# Redesigning a minibinder against Cas5

The surface covered by this binder consisted mainly of strands and neighbouring loops on the bacterial type I-C CRISPR-associated protein Cas5, with nonpolar side chains lying among charged ones. The starting design, a helical minibinder of 85 residues, met it with its third and fourth helices. All structures and binding outcomes described here were computed, not measured.

Target sequence: MTSKTYEIKLEIAGPTAIWTRPDTGDSPGTYPAPTRSAAKGIFEAILWNPAVEIVPTRVEICEPLVYHHYATNYGGPQRKSAQIRDDNNYQLFATVLVNVRYRLYADLNSVSRSDFPPKILYWLERTRSPCHAFKEIFERRLKRGQCHYVPSLGWREFAPNYVGRLQIALYPTQADLNLSLPSMPDQVFHKPTYGEHALAYEQGLVIESGILAYGADHAE

Starting binder: MVEEYKKLMKELLKKNGLYSEEVERFFEEKLEEFKRELKSGVDYSKARNKFILDFIKELKKKFKVPPEVRKEIILVLFDLLREFR

This is the structural model for those sequences.
Amino acid sequence: MTSKTYEIKLEIAGPTAIWTRPDTGDSPGTYPAPTRSAAKGIFEAILWNPAVEIVPTRVEICEPLVYHHYATNYGGPQRKSAQIRDDNNYQLFATVLVNVRYRLYADLNSVSRSDFPPKILYWLERTRSPCHAFKEIFERRLKRGQCHYVPSLGWREFAPNYVGRLQIALYPTQADLNLSLPSMPDQVFHKPTYGEHALAYEQGLVIESGILAYGADHAE
Amino acid sequence: MVEEYKKLMKELLKKNGLYSEEVERFFEEKLEEFKRELKSGVDYSKARNKFILDFIKELKKKFKVPPEVRKEIILVLFDLLREFR
Repeated sequence: MTSKTYEIKLEIAGPTAIWTRPDTGDSPGTYPAPTRSAAKGIFEAILWNPAVEIVPTRVEICEPLVYHHYATNYGGPQRKSAQIRDDNNYQLFATVLVNVRYRLYADLNSVSRSDFPPKILYWLERTRSPCHAFKEIFERRLKRGQCHYVPSLGWREFAPNYVGRLQIALYPTQADLNLSLPSMPDQVFHKPTYGEHALAYEQGLVIESGILAYGADHAE
Repeated sequence: MVEEYKKLMKELLKKNGLYSEEVERFFEEKLEEFKRELKSGVDYSKARNKFILDFIKELKKKFKVPPEVRKEIILVLFDLLREFR
């Protein structure tokens, strides 16, 4: 019985992204790269199967980080009369990233459950290596431009203009990017498990040479 | 596969002027620490990230490490440490 680890990869790019930080309150801000859960959601947009767990491991930042102040009007009049009584424009201010490109990596784990839907159980009976099969299908979908649903770059309106195979030669990793995110705004430090100590570097968000290694994230 | 990745790491370090027996000893000590952390129940991702950051920090203490070389070292470490998952 041989245990094998399978890895899937994708590249995603677009004009606008927001990787929302939970500690920014009324004025949404962005991490420089997708959170682990956002990365998982992007992979799941391509292919999803309850018998295979996608575990994001890292992201490479492939374009310079350029932050922009984003202002949008909170909708026009709402249908509820109380909410449209004041004909004021409500602006939502956020900090977003522009012209983003990321390469995402994930490991695949088999999930063992007896209560899978019949379709999944039938597939498992005919599949010797679920993770290997998942990887093959995933890679085929990327090559063909197929997806379960179109992923977003955070907010649903932030659509990518590229989702596909890695383009390392065209868009090299931004190796000069070195950031330590354990010193994030004060709201991050309201979580006492992740203070300003050396342990925070091991559990916080650190971008080294344009690479963010996923671990225990504060912002899921 | 571990020994193959160790050889690749050693060759990468030598190619870039970053190798010494002290660096190799530090690497092996951190790898044994990593293995002990996994056996004691430390989360794999946390132990991996700690290893990578500690090793990069040690190299930067002793050498000027170009960013592209640091990137390549990190990528090899991801592959090597996955063997223990």

Each round mutated the running best, initially the starting design, and compared the variant with it.

## Round 1: K50Y

In this model, K50Y appeared to leave the binder worse at binding Cas5. Lys50, in binder helix 3, had no steady target contact, and the tyrosine variant could not be placed with confidence. The contacts did not explain the loss.

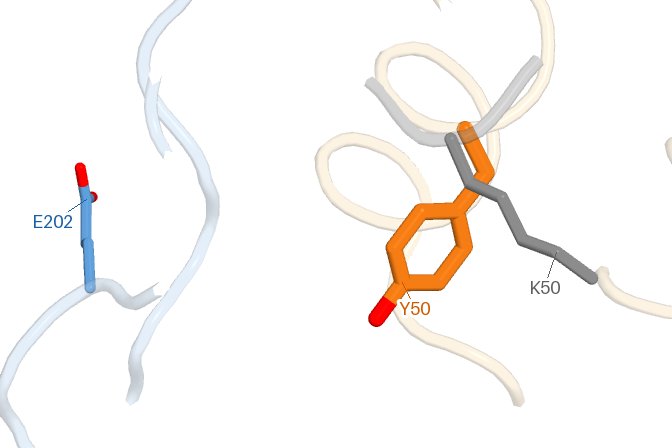
K50Y near target Glu202, with the old side chain in gray, the new one in orange and the target in blue. Dashes in these pictures mark polar contacts in a single prediction; the text goes by what most predictions agree on, which may be fewer bonds.

## Round 2: R70E, L75F and F78I

With R70E, L75F and F78I, the predicted interaction suffered greatly. In binder helix 4, Arg70 had formed a salt bridge with target Glu208 and a hydrogen bond to Ser209. Leu75 had rested on target Ile211, and Phe78 on Arg58 and Ala213. No reliable pose emerged. Placing an acid opposite Glu208 may have hurt, but the mutations could not be judged separately.

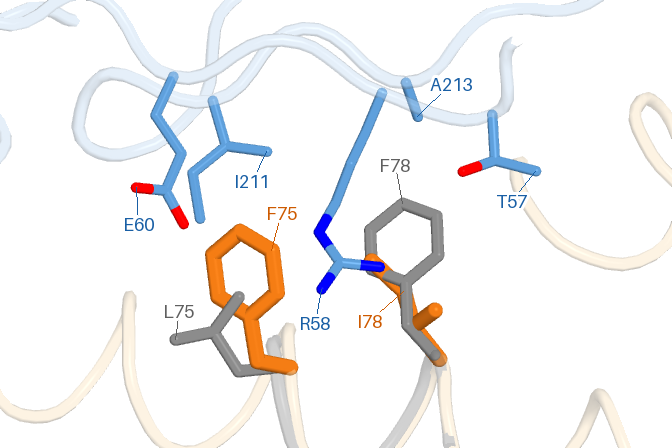
L75F and F78I overlaid on the earlier pose, with target Arg58, Ile211 and Ala213.

## Round 3: I74V

Predicted binding for I74V was likely worse than that of the running best. Binder Ile74, in helix 4, had lain against target Glu208 and Ile211. Valine is just one carbon smaller, yet the variant's placement became uncertain, suggesting that this spot needed filling.

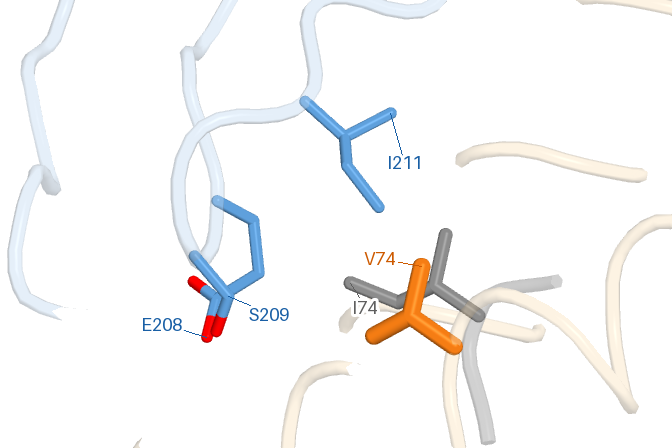
I74V beside target Glu208, Ser209 and Ile211.

## Round 4: E68P, R70M and K71L

Put simply, E68P, R70M and K71L were predicted to loosen the binder's hold. In helix 4, Glu68 had grazed target Thr173 and Ala175, Lys71 had leaned on Thr173, and Arg70 had paired with Glu208. Methionine cannot form that salt bridge, although no single mutation could be blamed for the unresolved pose.

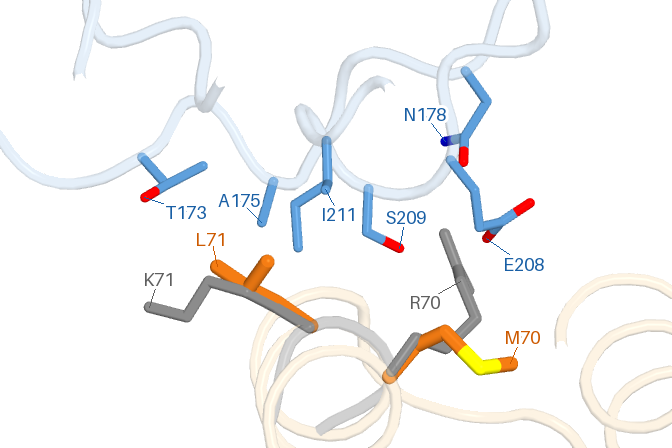
K71L and R70M overlaid on the earlier pose, with target Thr173, Ala175 and Glu208.

## Round 5: R48M

R48M appeared to weaken binding in the model. Arg48, in binder helix 3, had hydrogen-bonded to the backbone of target Tyr214. A methionine side chain cannot donate such a bond, which may explain why no dependable pose was found.

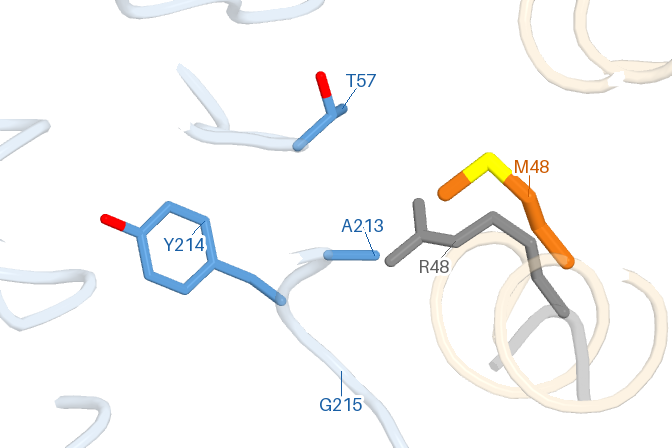
R48M near target Thr57, Ala213, Tyr214 and Gly215.

## Round 6: R82E

The computed interaction between Cas5 and the R82E variant suffered badly. Binder Arg82, late in helix 4, had touched target Thr5 and formed salt bridges with Glu7 and Asp107, despite the nearby positive charge of Arg58. The variant had no trustworthy pose. Charge reversal probably turned both attractions into repulsions.

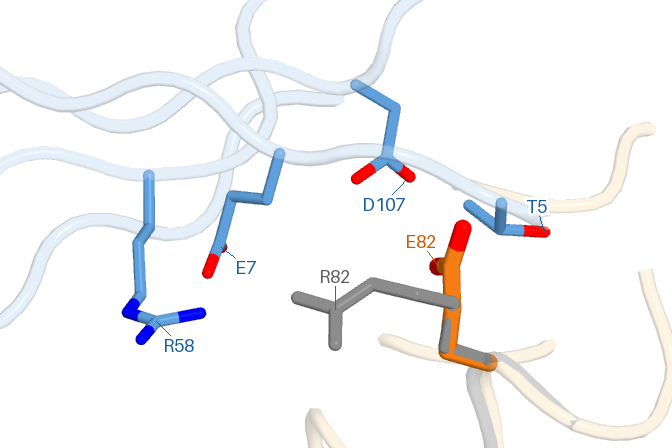
R82E overlaid on the earlier pose, with target Thr5, Glu7, Arg58 and Asp107.

## Round 7: I56A

For I56A, predicted binding was far better than that of the running best. Like isoleucine, alanine at this helix 3 position sat against target Glu208. Binder Leu75 gained contact with target Glu60, while Ser45 lost its hydrogen bond to target Arg36 and Lys60 its salt bridge to Glu208.

The contacts alone did not account for so large a gain. One possibility was that isoleucine crowded the glutamate, whereas a methyl group let the helix settle. I56A was carried forward.

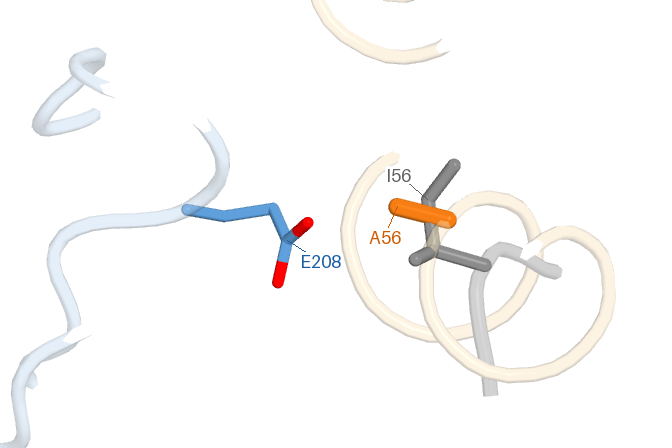
I56A beside target Glu208.

## Round 8: L75I

L75I was predicted to make the binder stick more tightly. Leu75, in helix 4, had pressed on target Glu60 and Ile211, whereas isoleucine only brushed these and Arg58. Binder Arg70 also lost its hydrogen bond to target Ser209, and Arg85 its bond to the Leu108 backbone. These losses left the improvement unexplained. L75I joined I56A in the running best.

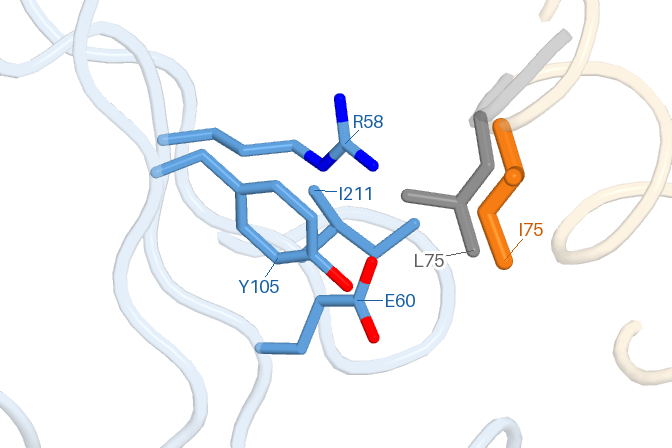
L75I among target Arg58, Glu60, Tyr105 and Ile211.

## Round 9: S45Y

In the model, S45Y left binding about the same. Ser45, in binder helix 3, had only skimmed target Arg36 and Gly215. Tyrosine lay against Val55, Thr57 and Gly215 and hydrogen-bonded to Asp107. Binder Arg48 and Lys71 gained hydrogen bonds to the target backbone at Thr57 and Thr173, respectively, and Leu53 met target Val206. The extra contacts brought no clear predicted benefit, and the mutation was not kept.

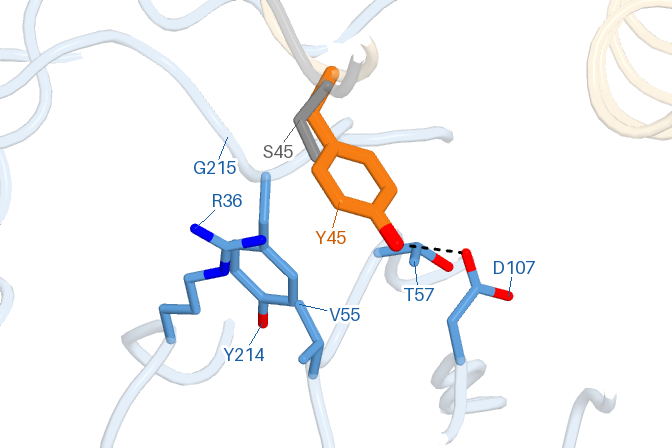
S45Y with target Arg36, Val55, Thr57, Asp107 and Gly215.

## Round 10: K57R

The predicted interaction was essentially unaffected by K57R. Neither side chain at this position in binder helix 3 made steady target contact, and the charge was preserved. The running best retained lysine.

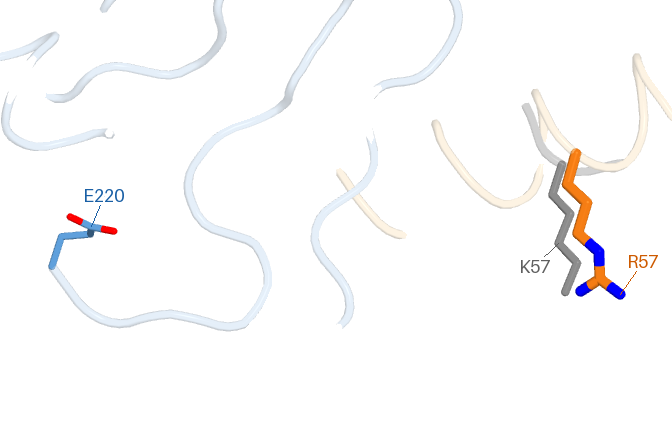
K57R near target Glu220.

## Round 11: R82Q

Binding of R82Q was predicted to be far worse than that of the running best. Binder Arg82 had rested on target Glu7 and formed a salt bridge with Asp107. With glutamine, the pose was uncertain. Since a neutral residue fared badly, as an acidic one had, the site probably needed the positive charge itself.

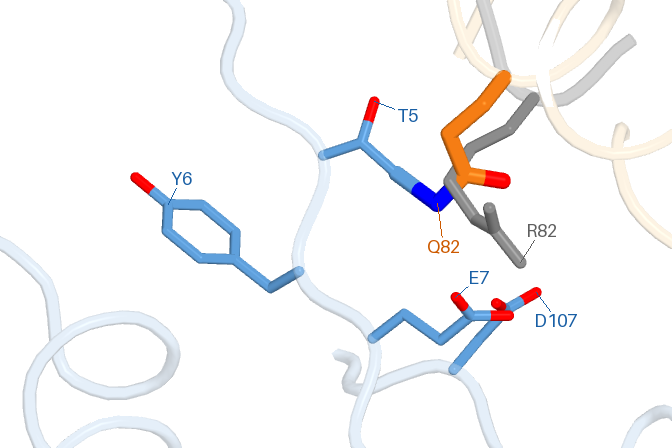
R82Q beside target Thr5, Tyr6, Glu7 and Asp107.

## Round 12: K50S, P67D and K71S

Together, K50S, P67D and K71S were expected to make the binder hold much less tightly. Position 50 still made no steady contact. In helix 4, Asp67 kept proline's contact with target Ala175 and added Asp176, while Ser71 exchanged lysine's contacts with Thr173 and Ala175 for a hydrogen bond to the Ser209 backbone.

Elsewhere, binder Leu53 reached target Glu208 and Arg70 regained Ser209, but Lys46, Arg48 and Glu68 lost contact with target Asp217, Thr57 and Ala175, respectively. Putting an acid beside Asp176 may have contributed to the decline, though it was not tested alone.

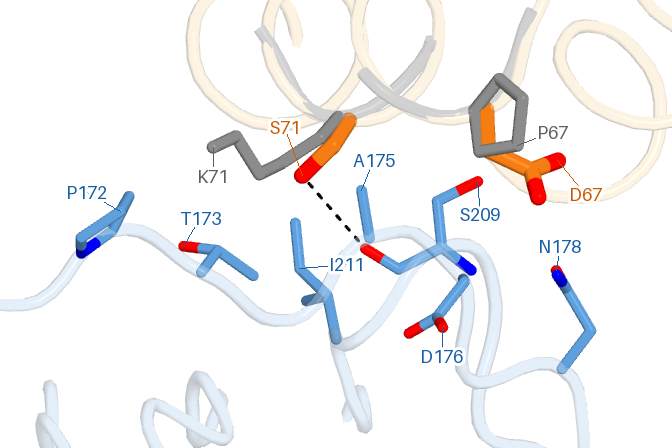
K71S and P67D near target Thr173, Ala175, Asp176 and Ser209.

## Round 13: V76L

V76L appeared to leave modelled binding no better or worse. Neither valine nor leucine at this position in binder helix 4 touched Cas5 steadily, which probably explained the tolerance. Valine stayed.

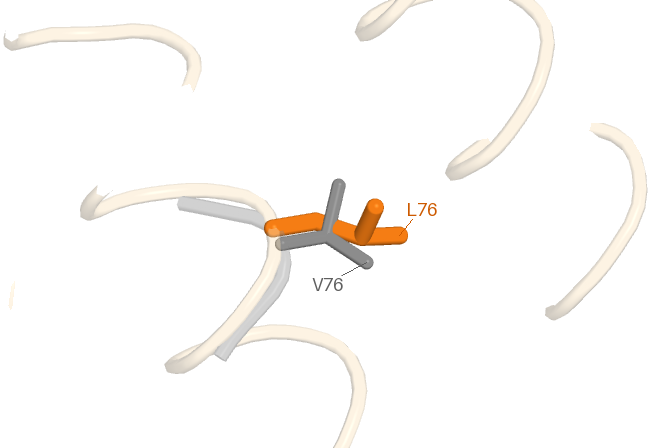
V76L, with no target residue close enough to be drawn.

## Round 14: F78A

The predicted interaction suffered heavily with F78A. The ring of binder Phe78 had covered target Arg58 and Ala213. Without it, the binder adopted a different pose in which Ala78 merely grazed target Asn99. The ring thus seemed to anchor helix 4, consistent with the poor result of the variant containing F78I.

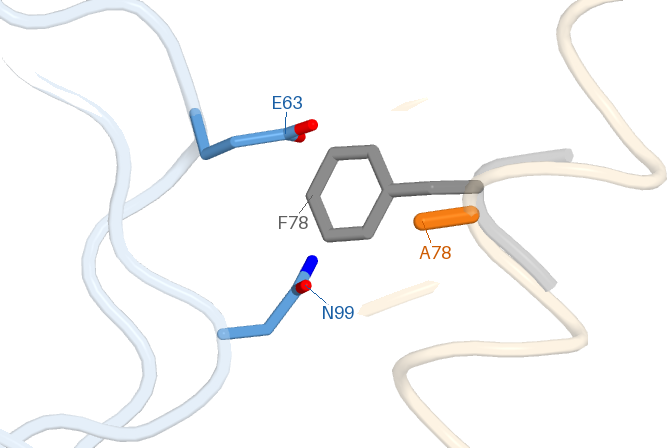
F78A with the old binder overlaid on the new pose, near target Glu63 and Asn99.

## Round 15: K46I, A56G and I74N

For K46I, A56G and I74N, computed binding fell far below that of the running best. Binder Lys46, in helix 3, had touched target Asp217, Ala56 had touched Glu208, and Ile74 both Glu208 and Ile211. No convincing pose remained. Glycine tends to destabilize helices and asparagine is a poor partner for Ile211, but their individual effects were unknown.

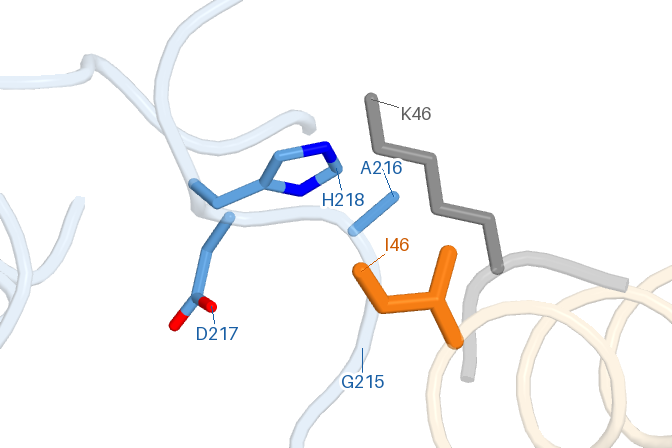
K46I near target Gly215, Ala216, Asp217 and His218.

## Round 16: K50Q, D79H and R82N

K50Q, D79H and R82N were predicted to weaken the binder's grip sharply. Binder Lys50 had lacked a steady partner, Asp79 in helix 4 had sat near the like-charged target Glu7, and Arg82 had paired with Asp107. The variant could not be reliably positioned. Losing Arg82 was a plausible cause, given the earlier single mutations, and could have masked any benefit from replacing Asp79.

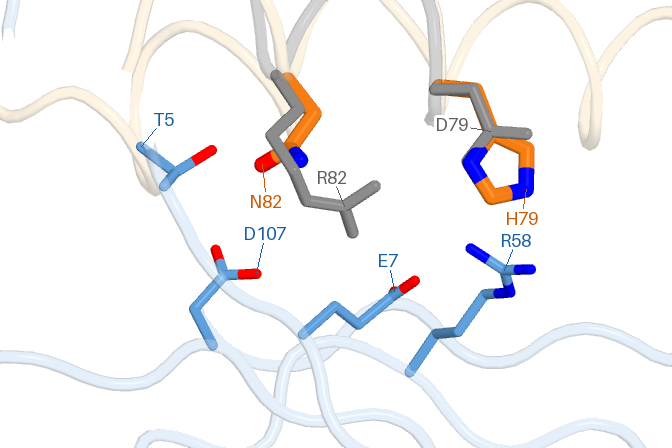
D79H and R82N overlaid on the earlier pose, with target Thr5, Glu7, Arg58 and Asp107.

## Round 17: K39R, S45A and K46N

In this model, K39R, S45A and K46N appeared to improve binding. Position 39, in binder helix 2, made no steady contact before or after. Ala45 nestled against target Gly215 and Ala216, where serine had only skimmed Gly215 and Arg36. Asn46 gave up lysine's contact with Asp217, lay against target Tyr201, hydrogen-bonded to it through the binder backbone, and bonded to the Ala216 backbone.

Binder Asp43, Leu53 and Pro67 also gained contact with target Ala216, Val206 and Asp176, respectively. Helix 3 may have fitted more snugly, although no one mutation could take the credit. All three were kept.

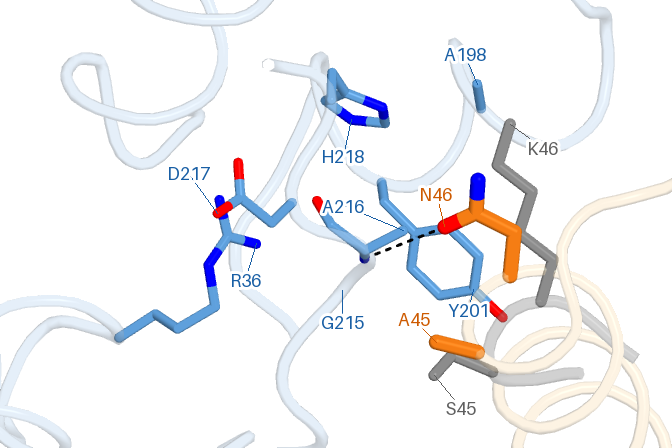
K46N and S45A near target Tyr201, Gly215, Ala216 and Asp217.

## The resulting design

The best design overall carried K39R, S45A, K46N, I56A and L75I. Its interface was modelled with confidence, and its predicted binding was far better than that of the starting design.

Final binder: MVEEYKKLMKELLKKNGLYSEEVERFFEEKLEEFKRELRSGVDYANARNKFILDFAKELKKKFKVPPEVRKEIIIVLFDLLREFR

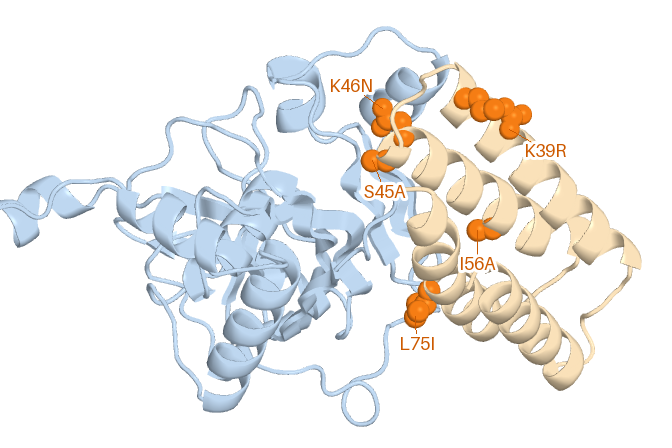
The final complex, with the target in pale blue, the binder in pale orange and side chains that differ from the start as orange spheres.

## What this surface asks of a binder

On binder helix 4, the predictions favored arginine at 82 against target Glu7 and Asp107, an aromatic ring at 78 over Arg58 and Ala213, and isoleucine at 74 against Glu208 and Ile211. Isoleucine was preferred to leucine at 75. Arg70 paired with target Glu208, and both variants that replaced it fared worse, though each carried other mutations.

On helix 3, they favored a small alanine at 56 beside target Glu208 and a hydrogen-bond donor, arginine, at 48 facing the Tyr214 backbone. Alanine at 45 and asparagine at 46, introduced together with K39R, suited the surface around target Tyr201 and Ala216.

The predictions argued against neutralizing or reversing the charge at binder position 82, shrinking 74 or 78, and placing tyrosine at 50. Conservative changes at 57 and 76 made little difference, and extra contacts alone, as with tyrosine at 45, did not ensure better predicted binding.